# Substitutions in an antibody Fv against a hemerythrin-like protein

A glutamate on a helix of the target, held by heavy-chain arginines in the starting model, is the landmark of this site. The target is a hemerythrin-like domain-containing protein from Burkholderiales, and the binder is an antibody Fv.

Target sequence: MADDVAHHAELVQELVNDHRQLLEAYHGLKRSADDGDITAFRAALARFKSLLVPHVVKEAYKVYTYLRQTLKARGDMDAYQRVNGYKAEMGHIGEAAIQFIDTYTQAQDDDIDFEQVRSALREIGVLLGDRIRREEADLYPLYRTLN

Starting Fv: VH: QVQLVQSGAEVKKPGSSVKVSCKASGGTLRRSIIGWVRQAPGQGLEWVGSVIVLLRFPNYARKFQGRVTITADKSSNIAYMELTSLRFEDTAVYYCARSRFEGGRDGFDLGDGAMDVWGQGTTVTVSS VL: QSALTQPPSASGSPGQSVTISCTGTYNDVGGYQDVSWYQQHAGKVPKLMIFEDDIRASGVPDRFSGSKSGNTASLTVSGLQAEDEADYYCSSIGSSDGETVFGGGTKLTVL

Predicted complex (target, then binder):
Amino acid sequence: MADDVAHHAELVQELVNDHRQLLEAYHGLKRSADDGDITAFRAALARFKSLLVPHVVKEAYKVYTYLRQTLKARGDMDAYQRVNGYKAEMGHIGEAAIQFIDTYTQAQDDDIDFEQVRSALREIGVLLGDRIRREEADLYPLYRTLN
Amino acid sequence: QVQLVQSGAEVKKPGSSVKVSCKASGGTLRRSIIGWVRQAPGQGLEWVGSVIVLLRFPNYARKFQGRVTITADKSSNIAYMELTSLRFEDTAVYYCARSRFEGGRDGFDLGDGAMDVWGQGTTVTVSS
Amino acid sequence: QSALTQPPSASGSPGQSVTISCTGTYNDVGGYQDVSWYQQHAGKVPKLMIFEDDIRASGVPDRFSGSKSGNTASLTVSGLQAEDEADYYCSSIGSSDGETVFGGGTKLTVL
């Protein structure tokens, strides 16, 4: 229990740090698209993916599974259902980001239209920012409360 | 209803490698976790590892770290497990299995790890 | 050695009830880890029977039930029938590394 509690506190700080790195990588994508720099864009895209995938997996296994199972075990079915709904909603945001990454990773240089990239990045930026705000304001405090 | 069909039996020498395939029909693997479970003769079930297909994110049992590679091809609906540096104790039936899908159509579903669809198994025999 | 401990065997007469235990640690069973149960007849592939501690998989008779208390999960087979003779495995995902673990298995004999 004591070791589990210490690990859980460090987990939330680690996840918040992931969010800062993800936002930095997103801004790198935006800058490279604004500059029309294909080489910089491909590097920024690879970095964004390298940060996003481990973060999403970490949240799934260490936050959502823990919250869902702990709340079910305690019999708090109202909170359990809210977490399930929150998980499903946040999953849509993650998939949109993965689809963006897949699309432009596979595109030929001549097929990349930076007007379209900037438009997609504005949408991703809104979704990412909303997810980060809600996780830090609602989800992570709930996690801390149960630990 | 998703069905998983695995590649045929293999006889291998110690030190060699094996790659077992697991093809889905009747549905897509895109939103699945594909796990690999082996069973040595007369023994119980042992988890080897898994892959989150959409993310191409593998997770391996510590015992197999460095010897196993688990991959998936979303377009062909096939998952693979490759085990290298084969030993006599790797003789087993190797199953692929899909973890139970709980999520909506558009979200990631990392479920509870329950494996609700199993392949028929692939016998791998390591002998000299 | 398996991280989840099951008795190696269990037995009962037709119509009776048998309970198979699965004991692990807080991080494997007692905390927040869901336990699943699989049935495997000789020479056959495993079949999911119970998931999320106590939910029956599709097509599983209601005489199979699951429960969990503390660090021990249990599978109860009531109204025992000859076809219930099989090996039974519990399973969970470990909290620290995301690895799936299986119990050592229990051979259920119908007398």

Every structure here is predicted, and every effect comes from a computed assessment of the interface, not from measurement. Numbering runs sequentially along each chain.

At the start, heavy-chain R30 and R31 form salt bridges with that glutamate, target E95, while heavy-chain L55 and F57 cover a nonpolar patch made of target V53, V57 and I98. Heavy-chain CDR-H3 reaches target V56, A60, H92 and E95, and the light chain meets target Y61, Y66, R68, Q69 and K72. Each step is made on, and compared with, the parent sequence, meaning the best design so far.

Step 1. Heavy-chain F57P in CDR-H2 is combined with light-chain I93N in CDR-L3. The phenylalanine rests on target V53 and V57, and the isoleucine on target Y61. The variant is a poorer predicted binder, and the parent sequence stays. It cannot be placed reliably on the target, so its contacts are unknown. Both substitutions remove nonpolar surface, and proline may also distort the loop, but neither can be blamed alone.

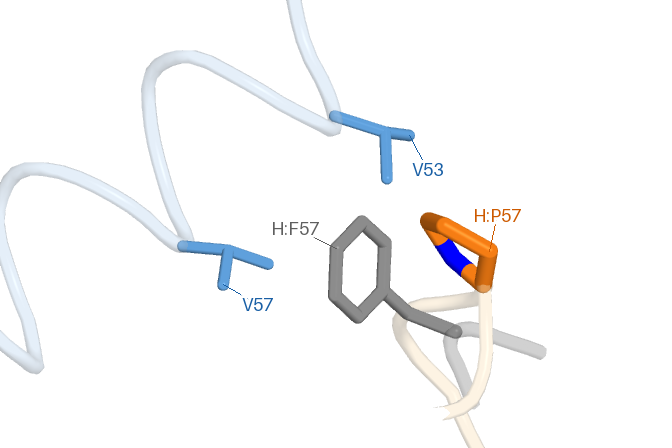
Heavy-chain F57P, overlaid on the parent's pose near target V53 and V57, with the old side chain gray, the new one orange and target residues blue. In every panel, a dashed line is a polar contact in that particular model; some don't hold up in repeat predictions, and the text doesn't count them.

Step 2. Heavy-chain F57Y adds a hydroxyl to the ring lying on target V53 and V57. The calculation favors it, and it enters the parent sequence. Tyrosine keeps both valines covered, and neighboring heavy-chain R56 gains a salt bridge to target D102. The hydroxyl makes no evident bond, so the benefit may come from how the loop settles.

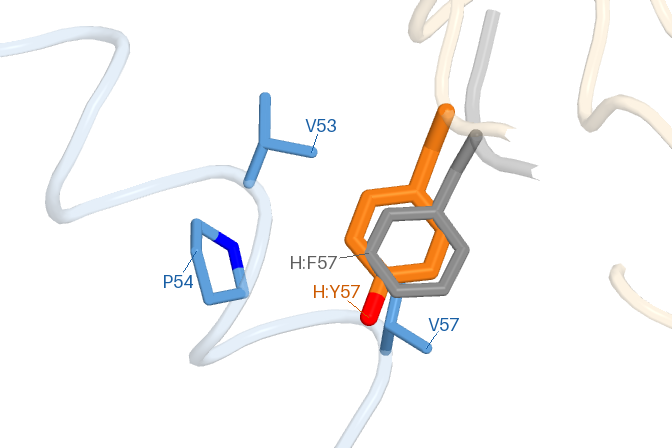
Heavy-chain F57Y beside target V53, P54 and V57.

Step 3. Heavy-chain L55W enlarges the CDR-H2 residue that contacts target V53 and I98. This is computed to be unfavorable, so leucine remains. Tryptophan additionally reaches target V56 and V57, and other side chains gain packing, but the salt bridges from heavy-chain R30 to target E95 and from heavy-chain R56 to target D102 disappear. The bulky ring probably shifts the surrounding loops.

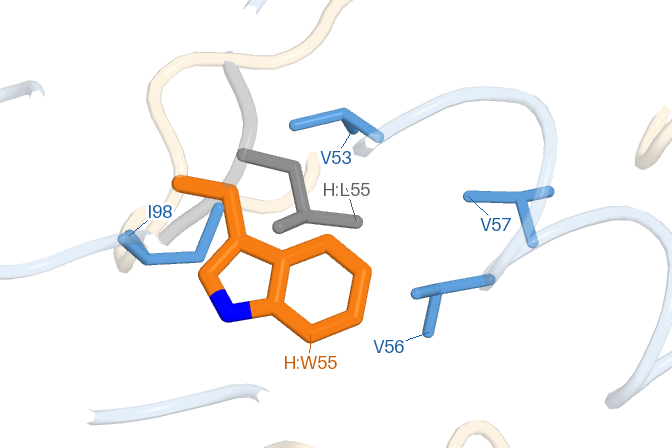
Heavy-chain L55W with target V53, V56, V57 and I98.

Step 4. Heavy-chain Y57F restores phenylalanine over target V53 and V57, while heavy-chain E102K reverses the charge of a CDR-H3 residue with no consistent target partner. The result is a far poorer predicted binder and is dropped. No dependable model of the complex emerges. Undoing step 2 presumably costs something, and lysine may be unwelcome near the target's basic residues, but its share is not isolated.

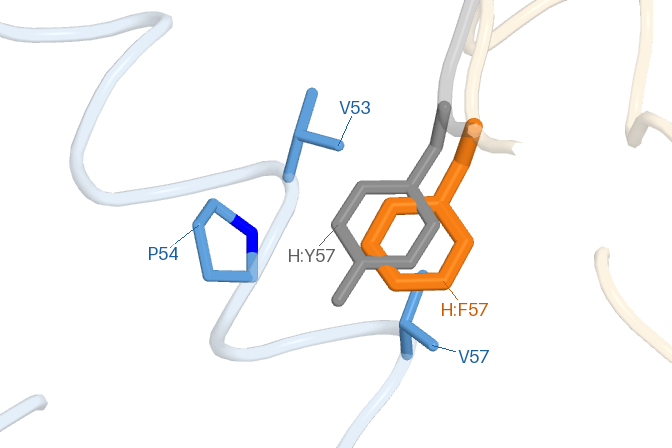
Heavy-chain Y57F near target V53, P54 and V57.

Step 5. Light-chain D97G removes a CDR-L3 side chain that only grazes target K62. Predicted binding is essentially unchanged, and the parent sequence is retained. The glycine makes marginal contact with target Y61. The aspartate seems to contribute little, despite the opposite charge nearby.

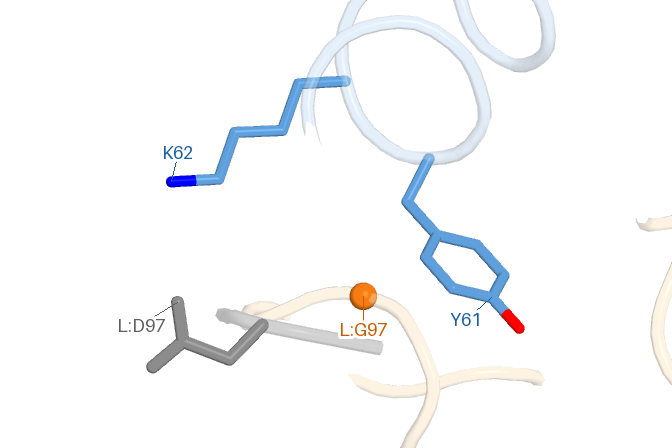
Light-chain D97G with target Y61 and K62.

Step 6. Light-chain Y26K in CDR-L1 comes with light-chain G98Y in CDR-L3. The old residues lightly brush target D4 and Y61, respectively. Together the substitutions give a better predicted binder, and both are carried forward. The new tyrosine lies against target V57, Y61 and K62, the lysine still only skims target D4, and heavy-chain F108 gains a backbone hydrogen bond to target E95. Filling empty space with a ring is a plausible explanation, although neither substitution is tested alone.

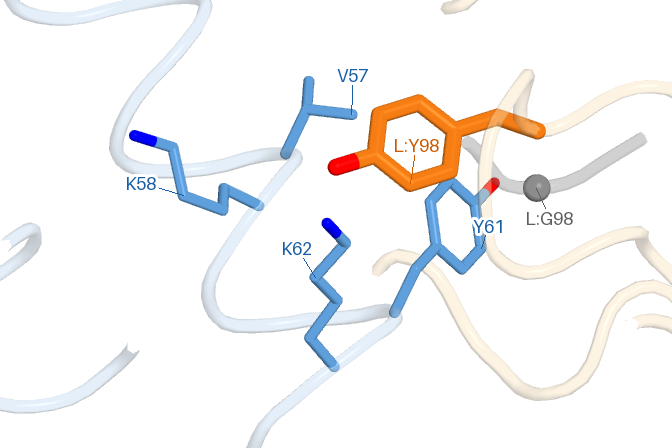
Light-chain G98Y among target V57, K58, Y61 and K62.

Step 7. Heavy-chain G107Y replaces a CDR-H3 glycine in faint contact with target H92 and E95. It is computed to be favorable and joins the parent sequence. The ring settles against target A88 and H92, and heavy-chain R30 adds a hydrogen bond to target Q99. Tyrosine likely covers helix surface that glycine leaves exposed.

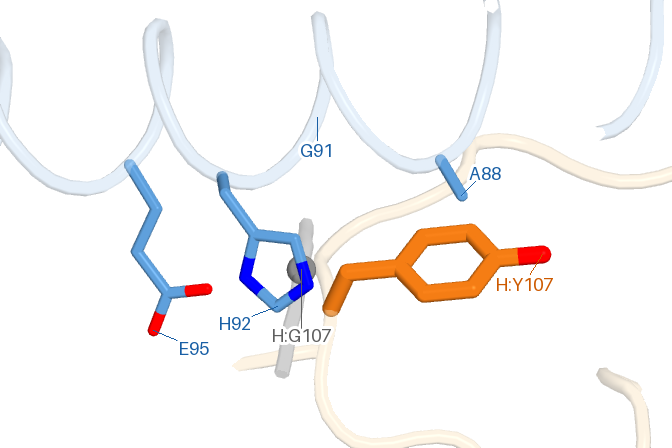
Heavy-chain G107Y with target A88, G91, H92 and E95.

Step 8. Heavy-chain L55W is made on the current parent sequence, where leucine sits against target V53 and I98. The calculation disfavors it, and leucine stays. Tryptophan adds contact with target V56 and a backbone hydrogen bond to target K49. However, heavy-chain Y57 leaves target V57, and heavy-chain F108 loses its hydrogen bond to target E95. As in step 3, the larger residue appears to gain contacts at the expense of others.

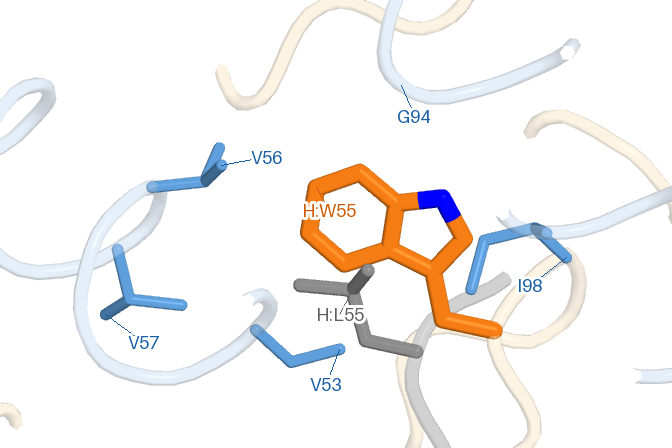
Heavy-chain L55W beside target V53, V56, V57, G94 and I98.

Step 9. Heavy-chain F108L is paired with light-chain Y98R. The phenylalanine leans on target E95 and forms a backbone hydrogen bond with it, while the tyrosine spans target V57, Y61 and K62. This pair makes a poorer predicted binder and is not kept. Leucine preserves the hydrogen bond without the packing, and arginine retains only target Y61. Either lost ring could matter, as could a positive charge near target K62.

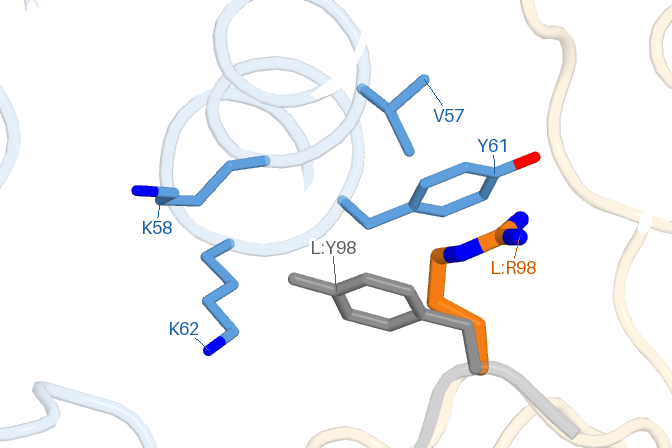
Light-chain Y98R with target V57, K58, Y61 and K62.

Step 10. Heavy-chain Y57M exchanges the ring on target V53 and V57 for a flexible nonpolar chain. The substitution is computed to be unfavorable, leaving tyrosine in place. Methionine holds only target V53, and added packing by heavy-chain R31, Y107 and L110 does not compensate. A broad, rigid ring probably suits this patch better.

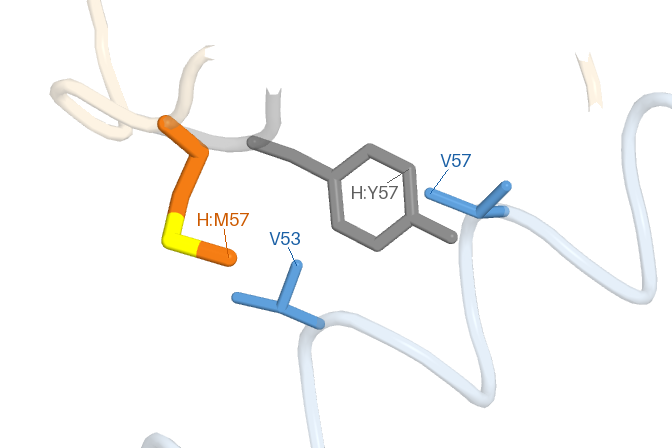
Heavy-chain Y57M beside target V53 and V57.

Step 11. Heavy-chain L110I moves the branch point of a CDR-H3 side chain touching target A60 and Y61. The variant is a better predicted binder and becomes the parent sequence. Isoleucine keeps those partners, reaches target V57 and makes a backbone hydrogen bond to target K87. Light-chain E52 also picks up a backbone hydrogen bond to target K72. Since side-chain size is unchanged, shape is the likely cause.

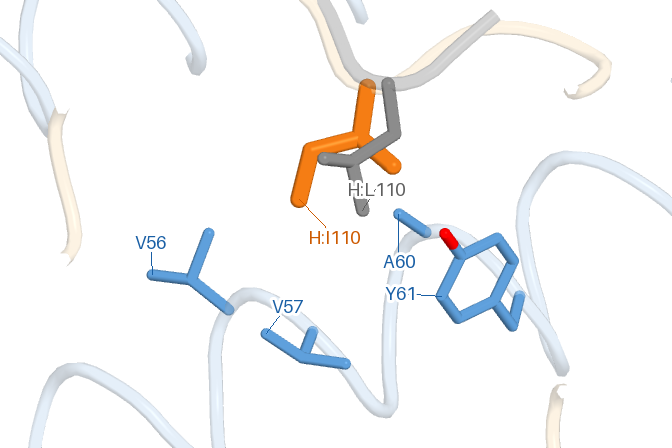
Heavy-chain L110I with target V56, V57, A60 and Y61.

Step 12. Heavy-chain R56D and light-chain I55E put acidic residues into CDR-H2 and CDR-L2. In this parent the arginine has only glancing contact with target K49, and the isoleucine has no regular partner. The pair is favored by the calculation, and both are adopted. The aspartate forms a salt bridge with target K49, despite lying near the like-charged target D102, and the glutamate forms one with target K72. Heavy-chain K74 pairs with target D102, and light-chain Q33 gains a backbone hydrogen bond to target Q69, while light-chain E52 loses its bond to target K72. Matching the target's lysines probably helps, but the credit cannot be divided.

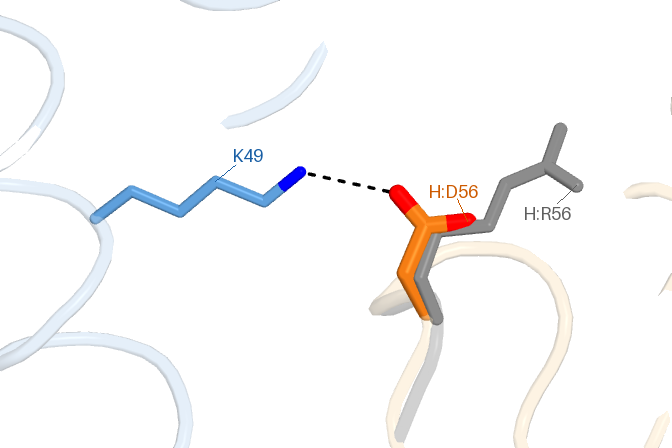
Heavy-chain R56D beside target K49.

Step 13. Heavy-chain R105D reverses the charge of a CDR-H3 residue that makes no lasting contact with the target. The computed effect is neutral, so the parent sequence stands. Aspartate finds no partner either, suggesting that negative charge does little without a basic residue in reach.

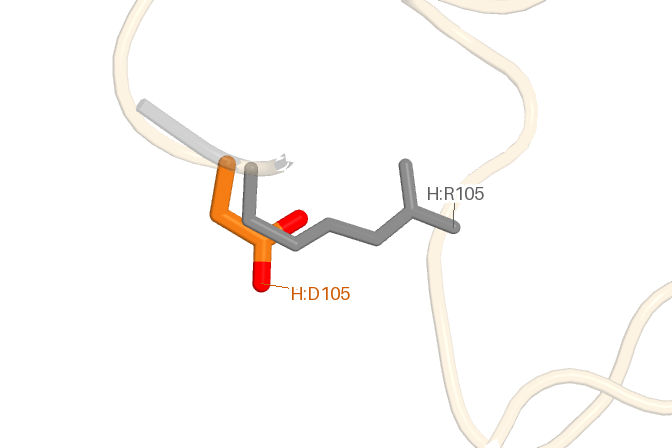
Heavy-chain R105D, with no target residue near enough to draw.

Step 14. Heavy-chain Y57M is applied to the updated parent sequence, whose tyrosine covers target V53 and V57. It is disfavored by the calculation and set aside. Methionine touches both valines this time, but heavy-chain I110 loses its backbone hydrogen bond to target K87. A missing valine contact therefore cannot explain both methionine results, and the tyrosine may also help position nearby residues.

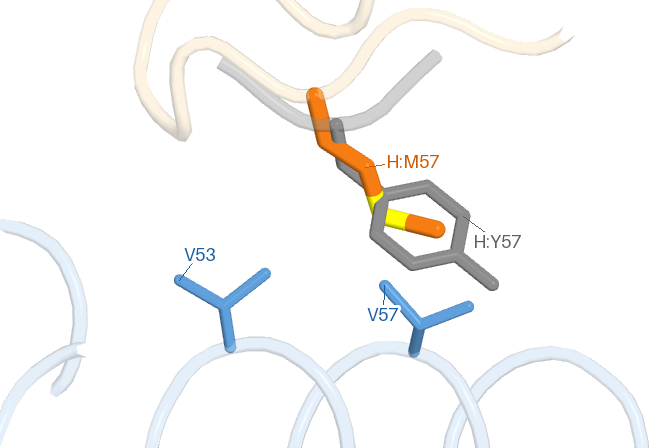
Heavy-chain Y57M with target V53 and V57.

The best design is the one from step 12, a far better predicted binder than the start. It carries heavy-chain R56D, F57Y, G107Y and L110I, with light-chain Y26K, I55E and G98Y.

Final Fv: VH: QVQLVQSGAEVKKPGSSVKVSCKASGGTLRRSIIGWVRQAPGQGLEWVGSVIVLLDYPNYARKFQGRVTITADKSSNIAYMELTSLRFEDTAVYYCARSRFEGGRDYFDIGDGAMDVWGQGTTVTVSS VL: QSALTQPPSASGSPGQSVTISCTGTKNDVGGYQDVSWYQQHAGKVPKLMIFEDDERASGVPDRFSGSKSGNTASLTVSGLQAEDEADYYCSSIGSSDYETVFGGGTKLTVL

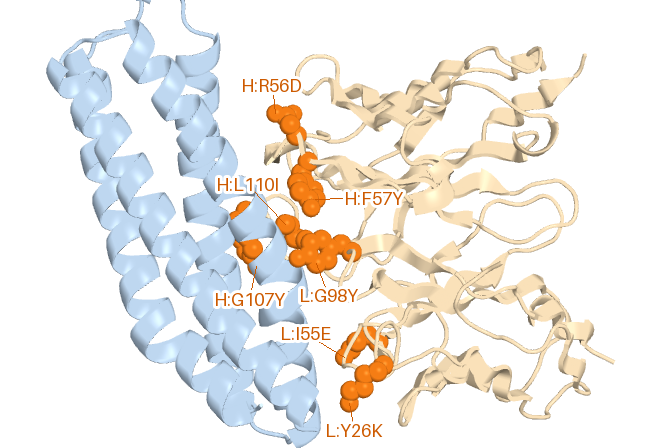
The final complex, with the target pale blue, the binder pale orange and side chains that differ from the start as orange spheres.

The predictions favor a closely fitted nonpolar center over target V53, V57, A60, Y61 and I98. On the heavy chain, this means leucine at 55, tyrosine at 57 and isoleucine at 110. Aromatic rings extend the coverage, with heavy-chain Y107 on target A88 and H92, heavy-chain F108 on target E95, and light-chain Y98 joining light-chain I93 on target Y61. The evidence for those last three positions comes only from paired substitutions.

Around that center, the models favor charges with specific partners. Heavy-chain R30 and R31 meet target E95, heavy-chain K74 meets target D102, and light-chain K26 meets target D4. Among the acidic residues, heavy-chain D56, E102 and D109 pair with target K49, R68 and K87, respectively, while light-chain E52 engages target R68 and light-chain D54 and E55 engage target K72. Polar light-chain residues also hydrogen-bond to target Q69.

The calculations argue against tryptophan at heavy-chain 55 and methionine at heavy-chain 57. They also disfavor the combinations that strip rings from the interface or that include lysine at heavy-chain 102. Added contacts are expected to help most when they leave the existing interactions intact.